# Antibody substitutions at the surface of an AsnC family regulator

The binder, an antibody Fv, covered two helical stretches and the neighboring strands and loops of an AsnC family transcriptional regulator from Rhodobacterales. This surface mixed charged, aliphatic and aromatic side chains. All structures and effects were computed by comparing predicted interfaces, and none was measured.

Target: MRCVFVNIRCKPGTSYKVAEDIALREFHSELYSTSGPFDLLLKLYISDKDDVGKFINENLLQIPNIERTETTLTFKAF

Starting antibody: VH: EVQLQQSGAELVRPGALVKLSCKASGFTLTDDSMHWVKQRPEQGLEWIGWIHAGSGRTIYDPRFRGKASITADTSSNTAYLQLSSLTSEDAAVYYCATLRLSYDNAKAYWGQGTTLTVSA VL: DIQMTQSPSSLFASLGGKVTITCKASQDIYSYLAWFQHKPGKGPRLLIHYAEVLAPGIPSRFSGSGSGRDYSFSISNLEPEDIATYYCLQAVKPRTFGGGTKLEIK

The two are predicted to dock like this:
Amino acid sequence: MRCVFVNIRCKPGTSYKVAEDIALREFHSELYSTSGPFDLLLKLYISDKDDVGKFINENLLQIPNIERTETTLTFKAF
Amino acid sequence: EVQLQQSGAELVRPGALVKLSCKASGFTLTDDSMHWVKQRPEQGLEWIGWIHAGSGRTIYDPRFRGKASITADTSSNTAYLQLSSLTSEDAAVYYCATLRLSYDNAKAYWGQGTTLTVSA
Amino acid sequence: DIQMTQSPSSLFASLGGKVTITCKASQDIYSYLAWFQHKPGKGPRLLIHYAEVLAPGIPSRFSGSGSGRDYSFSISNLEPEDIATYYCLQAVKPRTFGGGTKLEIK
């Protein structure tokens, strides 16, 4: 099991609507609005046996008003 | 303590409309989604749909589109399932539930169920 | 729609024994799978989520495994209170129950 963080940039003025769409899907562990170059930070878990890119394309990037994402894979929690 | 209190049993006629309720306590409904599930003895559990109460957004299983309408009243912390054009196929026990099933945060709370009987 | 095929539809087992139930998804569900116990007159009870993680308060004689489309659930050291119907539920798009498995203990 791998913890994955996804930074999400939304169309201007749509970040809370995107957050609602993600929250409705209920596949995430945590979801936050953030300051800085991205609007949302998504935490989720993906099995080491699964394709992270395929998951993101099939389930996250199909949500309207997402302009881009930046995925951070993690190796170890302290 | 989290509780989901459902409305009482209903006896209705074919073709009628019924509205079932599910009142949440111990958490704020706007923070989660409410699911509705149908249970018939020989058919098992069937997911009807859900509502995100804060936004009012819903998703339905295709088999229940046109049959079911899910709403919520955030001021009373209550979700509703409306069933229209009732037939014998709609006679069942109906559950409301919260079903947060993420890897590191799982919470599943179910109401006690509401029995719906449809008779001429 | 993601379809969930659960097998078998019914089981007979002995006290102290072990049973295994399987669910196959029509497409990858990325371990977003839960297992529920349902007894008459009560709402279902969550046993396992995310394919393999025990819910709080659930004894370790319940277990789950699998990935992709193929998932398994086992109960070891069967007790009389395990008489119930068991369901898998996929939770990636948006929700689909398996057809259920009725467990009886002789």
């Amino acid at each position: 099991m791998r913890c994955v963080f996804v930074n999400i940039r939304c169309k201007p003025g749509t970040s809370y609507k995107v957050a609602e769409d993600i929250a409705l899907r209920e596949f995430h562990s945590e979801l936050y609005s953030t300051s800085g170059p991205f609007d949302l930070l998504l935490k989720l878990y993906i099995s080491d046996k699964d394709d992270v890119g395929k998951f993101i394309n099939e389930n996250l990037l199909q949500i309207p008003n997402i302009e881009r994402t930046e995925t951070t894979l993690t190796f170890k929690a302290f | 303590e989290v509780q989901l209190q459902q409305s009482g049993a209903e006896l209705v006629r074919p073709g009628a409309l019924v509205k079932l309720s599910c009142k949440a306590s111990g958490f704020t409904l706007t923070d989660d989604s409410m699911h509705w599930v149908k249970q018939r003895p020989e058919q098992g559990l069937e997911w009807i749909g859900w509502i995100h109460a804060g936004s009012g957004r819903t998703i339905y299983d295709p088999r229940f589109r046109g049959k079911a309408s899910i709403t919520a009243d955030t001021s009373s912390n209550t979700a509703y399932l409306q069933l229209s054009s009732l037939t014998s196929e709609d006679a069942a026990v109906y559950y409301c539930a919260t079903l947060r099933l993420s890897y590191d945060n799982a919470k599943a709370y179910w109401g006690q169920g509401t029995t719906l009987t449809v008779s001429a | 729609d993601i379809q969930m095929t659960q097998s078998p539809s019914s089981l007979f087992a002995s006290l102290g024994g072990k049973v295994t139930i399987t669910c196959k998804a029509s497409q990858d569900i990325y371990s977003y799978l839960a297992w529920f116990q349902h007894k008459p007159g009560k709402g279902p009870r969550l046993l396992i989520h995310y394919a393999e993680v025990l819910a709080p308060g659930i004894p370790s004689r319940f277990s789950g495994s699998g990935s992709g489309r193929d998932y398994s659930f086992s109960i070891s050291n069967l007790e009389p209170e395990d008489i119930a119907t068991y369901y898998c539920l996929q939770a990636v798009k948006p929700r689909t129950f398996g057809g259920g498995t009725k467990l009886e203990i002789k």

Numbering runs sequentially along each chain. Antibody residues are marked heavy or light, and unmarked residues belong to the target. Each mutant was built on, and compared with, the best design so far, called the template.

## Heavy tyrosine 103 to phenylalanine, light serine 31 to proline

This mutant showed essentially no predicted change from the template. In CDR-H3, heavy Phe103 packed against Met1 and Tyr45 as tyrosine had, suggesting that the hydroxyl was dispensable. In CDR-L1, light Pro31 rested on Met1 and Ser47, where serine had made little contact.

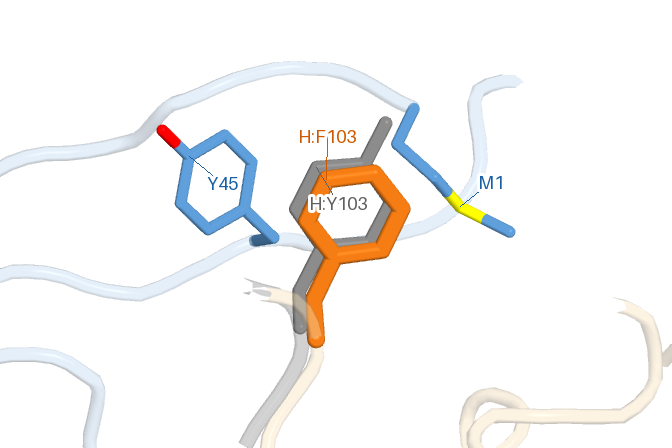
Heavy tyrosine 103 to phenylalanine near Met1 and Tyr45, with the old side chain gray, the new one orange and target residues blue. Only one of the repeated predictions is pictured each time, with dashes for its possible hydrogen bonds; some don't hold up in repeat predictions, and the text doesn't count them.

## Heavy histidine 35 to tyrosine, heavy aspartate 104 to arginine

The pair was predicted to reduce affinity. Heavy Tyr35 in CDR-H1 preserved the hydrogen bond to Glu26. Heavy Arg104 in CDR-H3 removed a like-charge approach to Glu30 but traded a hydrogen bond with Ser29 for one with Tyr45, possibly a poor exchange.

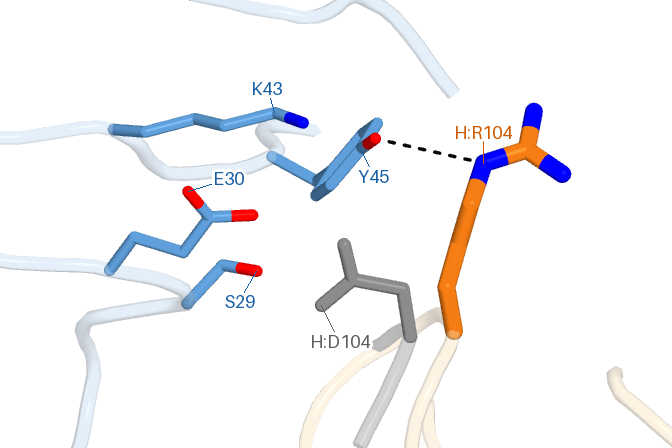
Heavy aspartate 104 to arginine near Ser29, Glu30 and Tyr45.

## Heavy arginine 57 to tryptophan, light tyrosine 30 to asparagine, light lysine 93 to arginine

With these substitutions, predicted binding weakened. Heavy Trp57 in CDR-H2 lay against Ala19, Glu20 and Ala23, while the Asp21 salt bridge passed to light Arg93 in CDR-L3. Light Asn30 in CDR-L1 lost tyrosine's packing on Asp50 and Phe55 and its hydrogen bond to Glu58. Heavy Trp50 and heavy Ser55 also lost contacts, suggesting an unfavorable shift in pose.

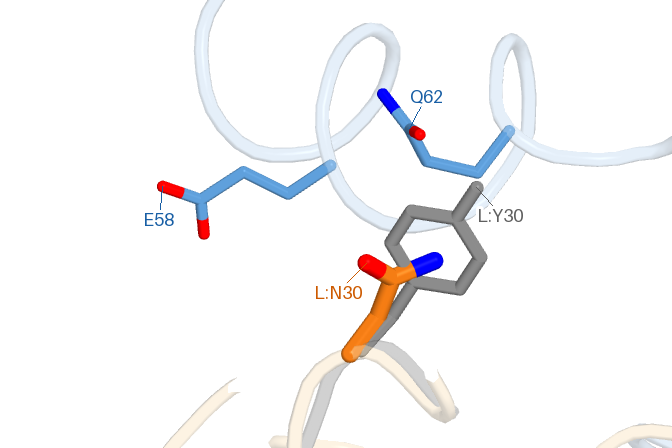
Light tyrosine 30 to asparagine with Glu58 and Gln62, the old binder overlaid on the new pose.

## Heavy serine 55 to glycine, heavy arginine 57 to lysine

In the presence of these CDR-H2 substitutions, modelled binding appeared unaffected. Heavy Gly55 largely withdrew from Glu20, but heavy Lys57 packed against Glu20 and Leu24 and retained the Asp21 salt bridge. Either positive side chain seemed to suit this acidic helix.

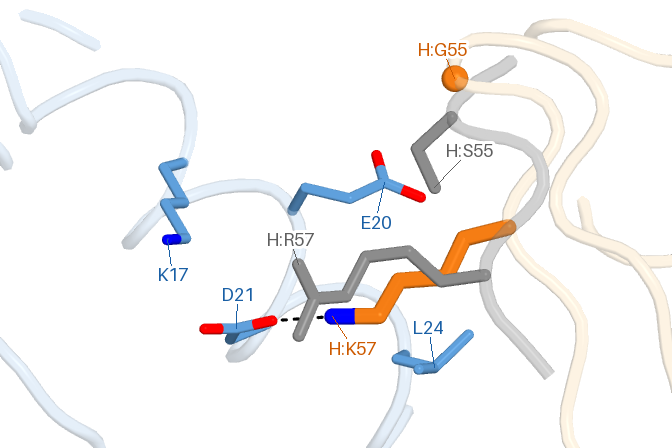
Heavy arginine 57 to lysine and serine 55 to glycine near Glu20, Asp21 and Leu24.

## Heavy arginine 100 to tyrosine, light aspartate 28 to glutamate, light tyrosine 30 to asparagine

This variant was predicted to bind the target less well. Heavy Tyr100 in CDR-H3 gained packing on Glu26 and a hydrogen bond to the His28 backbone. In CDR-L1, however, light Glu28 lost the Lys54 salt bridge and approached the like-charged Asp50. Light Asn30 still touched Phe55 and hydrogen-bonded to Asp50 instead of Glu58. The poorer charge pairing may have outweighed the gains.

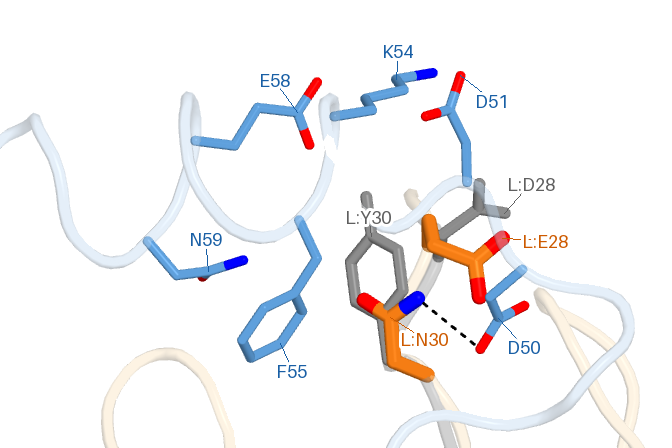
Light tyrosine 30 to asparagine and aspartate 28 to glutamate near Asp50, Lys54 and Phe55.

## Heavy isoleucine 59 to leucine, light tyrosine 30 to tryptophan

The prediction placed this mutant about level with the template. Heavy Leu59 in CDR-H2 loosened its contact with Leu24. Light Trp30 covered Asp50, Lys54 and Phe55 without bonding to Glu58, and light Asp28 lost its salt bridge. The broader ring may have offset these losses.

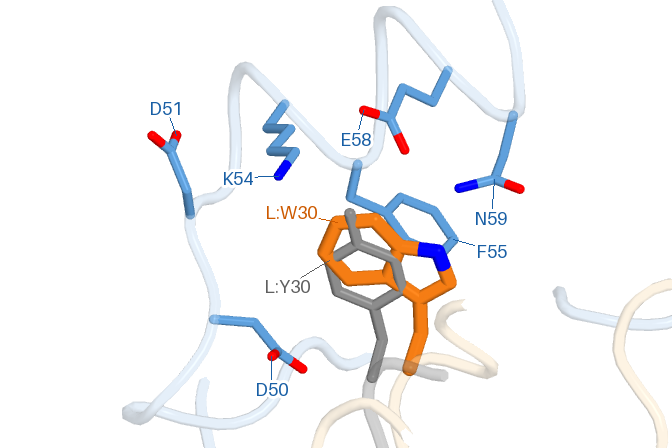
Light tyrosine 30 to tryptophan near Asp50, Lys54 and Phe55.

## Heavy isoleucine 59 to phenylalanine, leucine 99 to tyrosine and tyrosine 103 to asparagine

The combination was computed to lower affinity. Heavy Phe59 still packed on Leu24, and heavy Tyr99 in CDR-H3, like leucine, only grazed Glu26. Small, polar heavy Asn103 no longer reached Met1, and heavy Asp104 lost its packing on Tyr45. Reduced coverage of this nonpolar patch was a plausible cause.

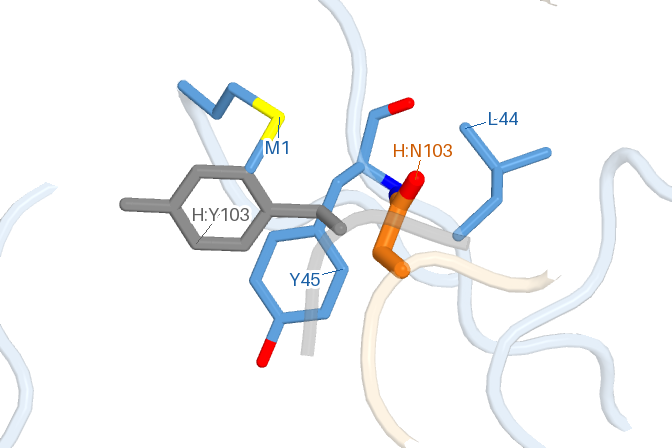
Heavy tyrosine 103 to asparagine near Met1 and Tyr45.

## Heavy aspartate 104 to leucine, light glutamate 52 to alanine

With this pair, modelled binding declined. Heavy Leu104 packed on Tyr45 but could not hydrogen-bond to Ser29, while light Ala52 in CDR-L2 gave up only a marginal contact with Met1. As with arginine, losing the Ser29 bond may have cost more than relieving the Glu30 repulsion returned.

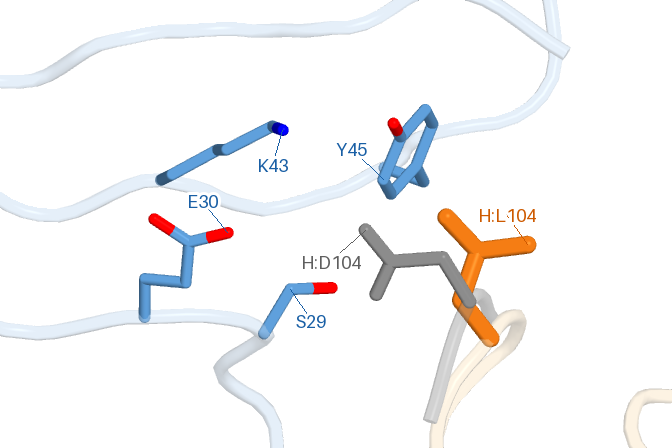
Heavy aspartate 104 to leucine near Ser29, Glu30 and Tyr45.

## Heavy serine 33 to leucine, heavy histidine 52 to tyrosine, light tyrosine 30 to phenylalanine

Predicted binding appeared enhanced, and this mutant became the template. Heavy Leu33 in CDR-H1 exchanged a hydrogen bond to Glu26 for packing on Leu24 and Glu26. Heavy Tyr52 in CDR-H2 lay against Glu20 and Leu24, where histidine had made little contact. Light Phe30 gave up the Glu58 bond and covered Asp50, Lys54 and Phe55.

Heavy Arg100 also engaged Glu26 and His28, although heavy Trp50 and heavy Ser55 lost contacts. Fuller burial of Leu24 may have helped, but no substitution was tested alone.

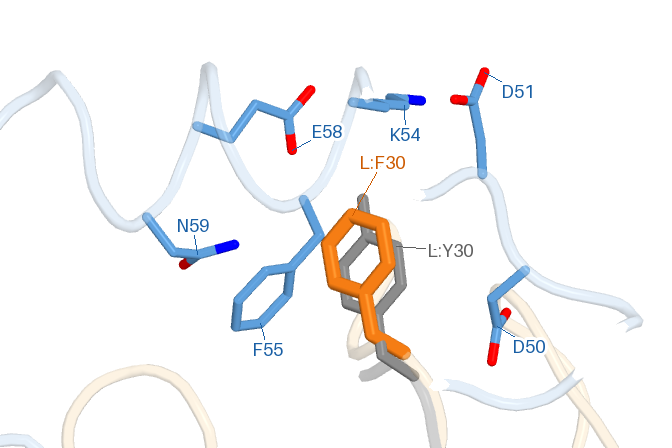
Light tyrosine 30 to phenylalanine near Asp50, Lys54 and Phe55.

## Heavy aspartate 32 to threonine, arginine 100 to serine and tyrosine 103 to asparagine

This mutant was a predicted regression from the new template. Heavy Thr32 in CDR-H1 removed a negative charge near Glu26, but short heavy Ser100 lost the packing on Glu26 and the hydrogen bonds to His28. Heavy Asn103 left Met1 and Tyr45 for Ser29, and heavy Asp104 lost its Ser29 bond. The weakened CDR-H3 contacts probably dominated.

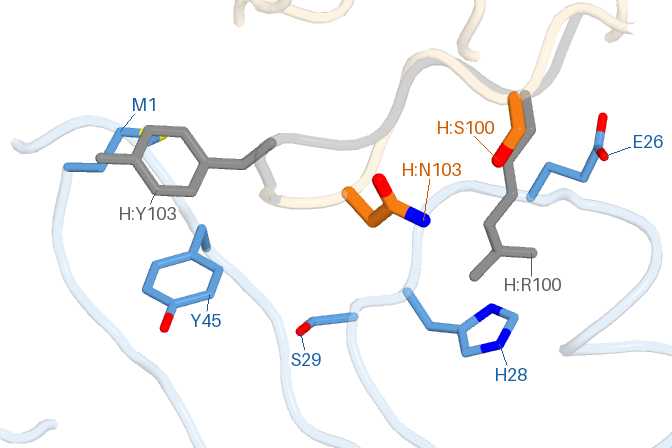
Heavy tyrosine 103 to asparagine and arginine 100 to serine near Met1, Glu26, His28 and Tyr45.

## Heavy arginine 100 to lysine, light phenylalanine 30 to valine, light serine 31 to arginine

These substitutions sharply reduced predicted affinity. Heavy Lys100 stayed on Glu26 but lacked arginine's hydrogen bonds to His28. The smaller light Val30 missed Lys54, light Arg31 lost serine's bond to Asp50, and light Tyr50 lost its bond to the Tyr45 backbone. Losses on both chains likely added up.

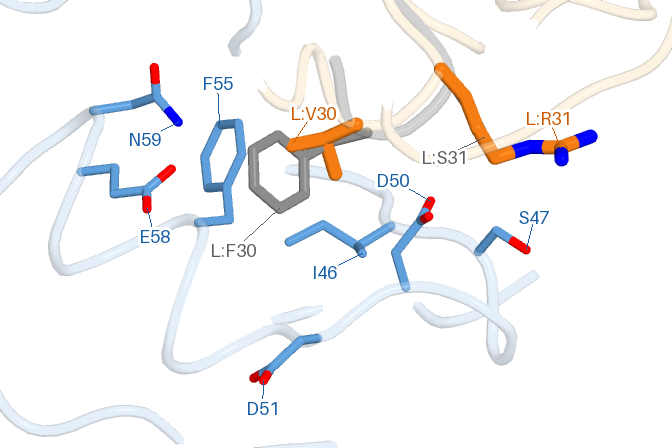
Light phenylalanine 30 to valine and serine 31 to arginine near Ser47, Asp50 and Phe55.

## Heavy arginine 57 to tyrosine, light phenylalanine 30 to alanine, light arginine 95 to asparagine

With these three, predicted binding weakened greatly. In the template, heavy Arg57 had paired with Glu20 and Asp21, light Arg95 in CDR-L3 had paired with Glu26, and light Phe30 had covered Phe55. Removing both charges and the ring may have been too much, but the mutant could not be placed reliably, leaving its contacts unknown.

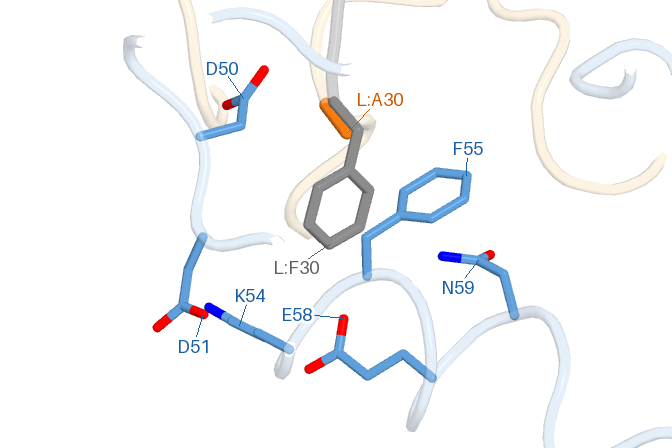
Light phenylalanine 30 to alanine with Asp50, Lys54 and Phe55.

## Heavy aspartate 32 to tyrosine, light proline 94 to glycine

This variant was predicted to bind the target better and became the template. Heavy Tyr32 only brushed Glu26 but removed a like charge beside it. The heavy Leu33 backbone gained a hydrogen bond to Glu26, while heavy His35 and heavy Arg100 each lost a bond. Charge relief may have helped, although threonine had offered it too, in a mutant that fared worse. Light position 94 in CDR-L3 made no stable contact before or after, so contacts did not explain its role.

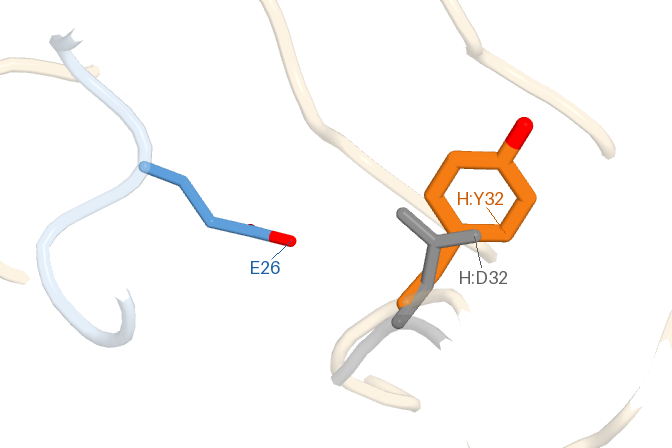
Heavy aspartate 32 to tyrosine near Glu26.

## Light tyrosine 32 to phenylalanine, light arginine 95 to tyrosine

The predicted result was close to that of the template. Light Phe32 in CDR-L1 stayed against Phe27 and Phe55 but lost the hydrogen bond to the Phe27 backbone. Light Tyr95 gave up the Glu26 salt bridge, and heavy-chain contacts with Leu24 and Glu26 thinned. New contacts from light Tyr50 to Tyr45 and from the light Val92 backbone to Arg25 may have compensated.

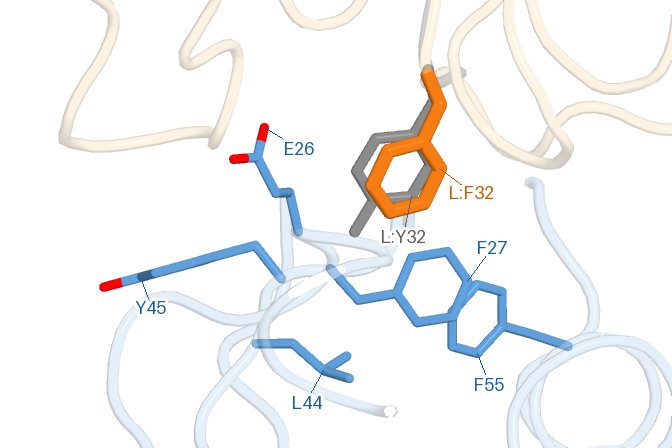
Light tyrosine 32 to phenylalanine near Phe27 and Phe55.

## Heavy lysine 107 to asparagine, light tyrosine 32 to phenylalanine

The pair was computed to be about neutral for affinity. Heavy position 107 in CDR-H3 had no lasting target contact with either side chain. Light Phe32 again kept its packing without the hydrogen bond, suggesting that the ring mattered more than the hydroxyl.

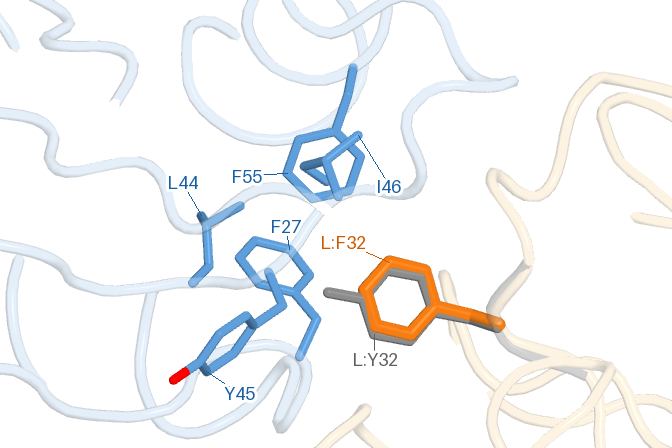
Light tyrosine 32 to phenylalanine near Phe27, Tyr45 and Phe55.

## The resulting design

The best design carried heavy Tyr32, Leu33 and Tyr52, and light Phe30 and Gly94. It was predicted to bind far better than the starting antibody, with a confidently modelled interface.

Final antibody: VH: EVQLQQSGAELVRPGALVKLSCKASGFTLTDYLMHWVKQRPEQGLEWIGWIYAGSGRTIYDPRFRGKASITADTSSNTAYLQLSSLTSEDAAVYYCATLRLSYDNAKAYWGQGTTLTVSA VL: DIQMTQSPSSLFASLGGKVTITCKASQDIFSYLAWFQHKPGKGPRLLIHYAEVLAPGIPSRFSGSGSGRDYSFSISNLEPEDIATYYCLQAVKGRTFGGGTKLEIK

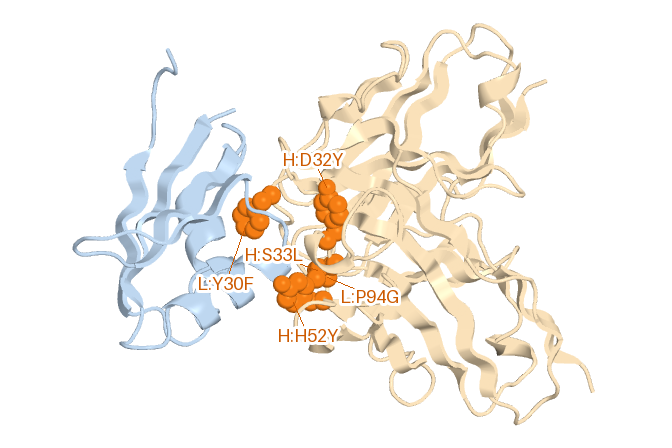
The final complex, with the target pale blue, the binder pale orange and side chains that differ from the start as orange spheres.

## What the predictions favored

Because substitutions were made in groups, these preferences remain inferences. The predictions favored nonpolar bulk around Leu24, from heavy Leu33 and Tyr52. They also favored aromatic rings at heavy 103 against Met1 and Tyr45, and at light 30 and 32 around Phe55 and Phe27, with the hydroxyls apparently optional.

The preferred polar partners were arginine or lysine at heavy 57 for Asp21, heavy Arg100 for Glu26 and His28, heavy Asp104 for Ser29, and light Asp28 for Lys54. The salt bridges from light Asp28 and light Arg95 could each be lost when other contacts formed.

The predictions argued against small side chains at light 30 or heavy 103, replacing heavy Asp104, placing acidic side chains close to Glu26 or Asp50, and removing several anchoring contacts at once.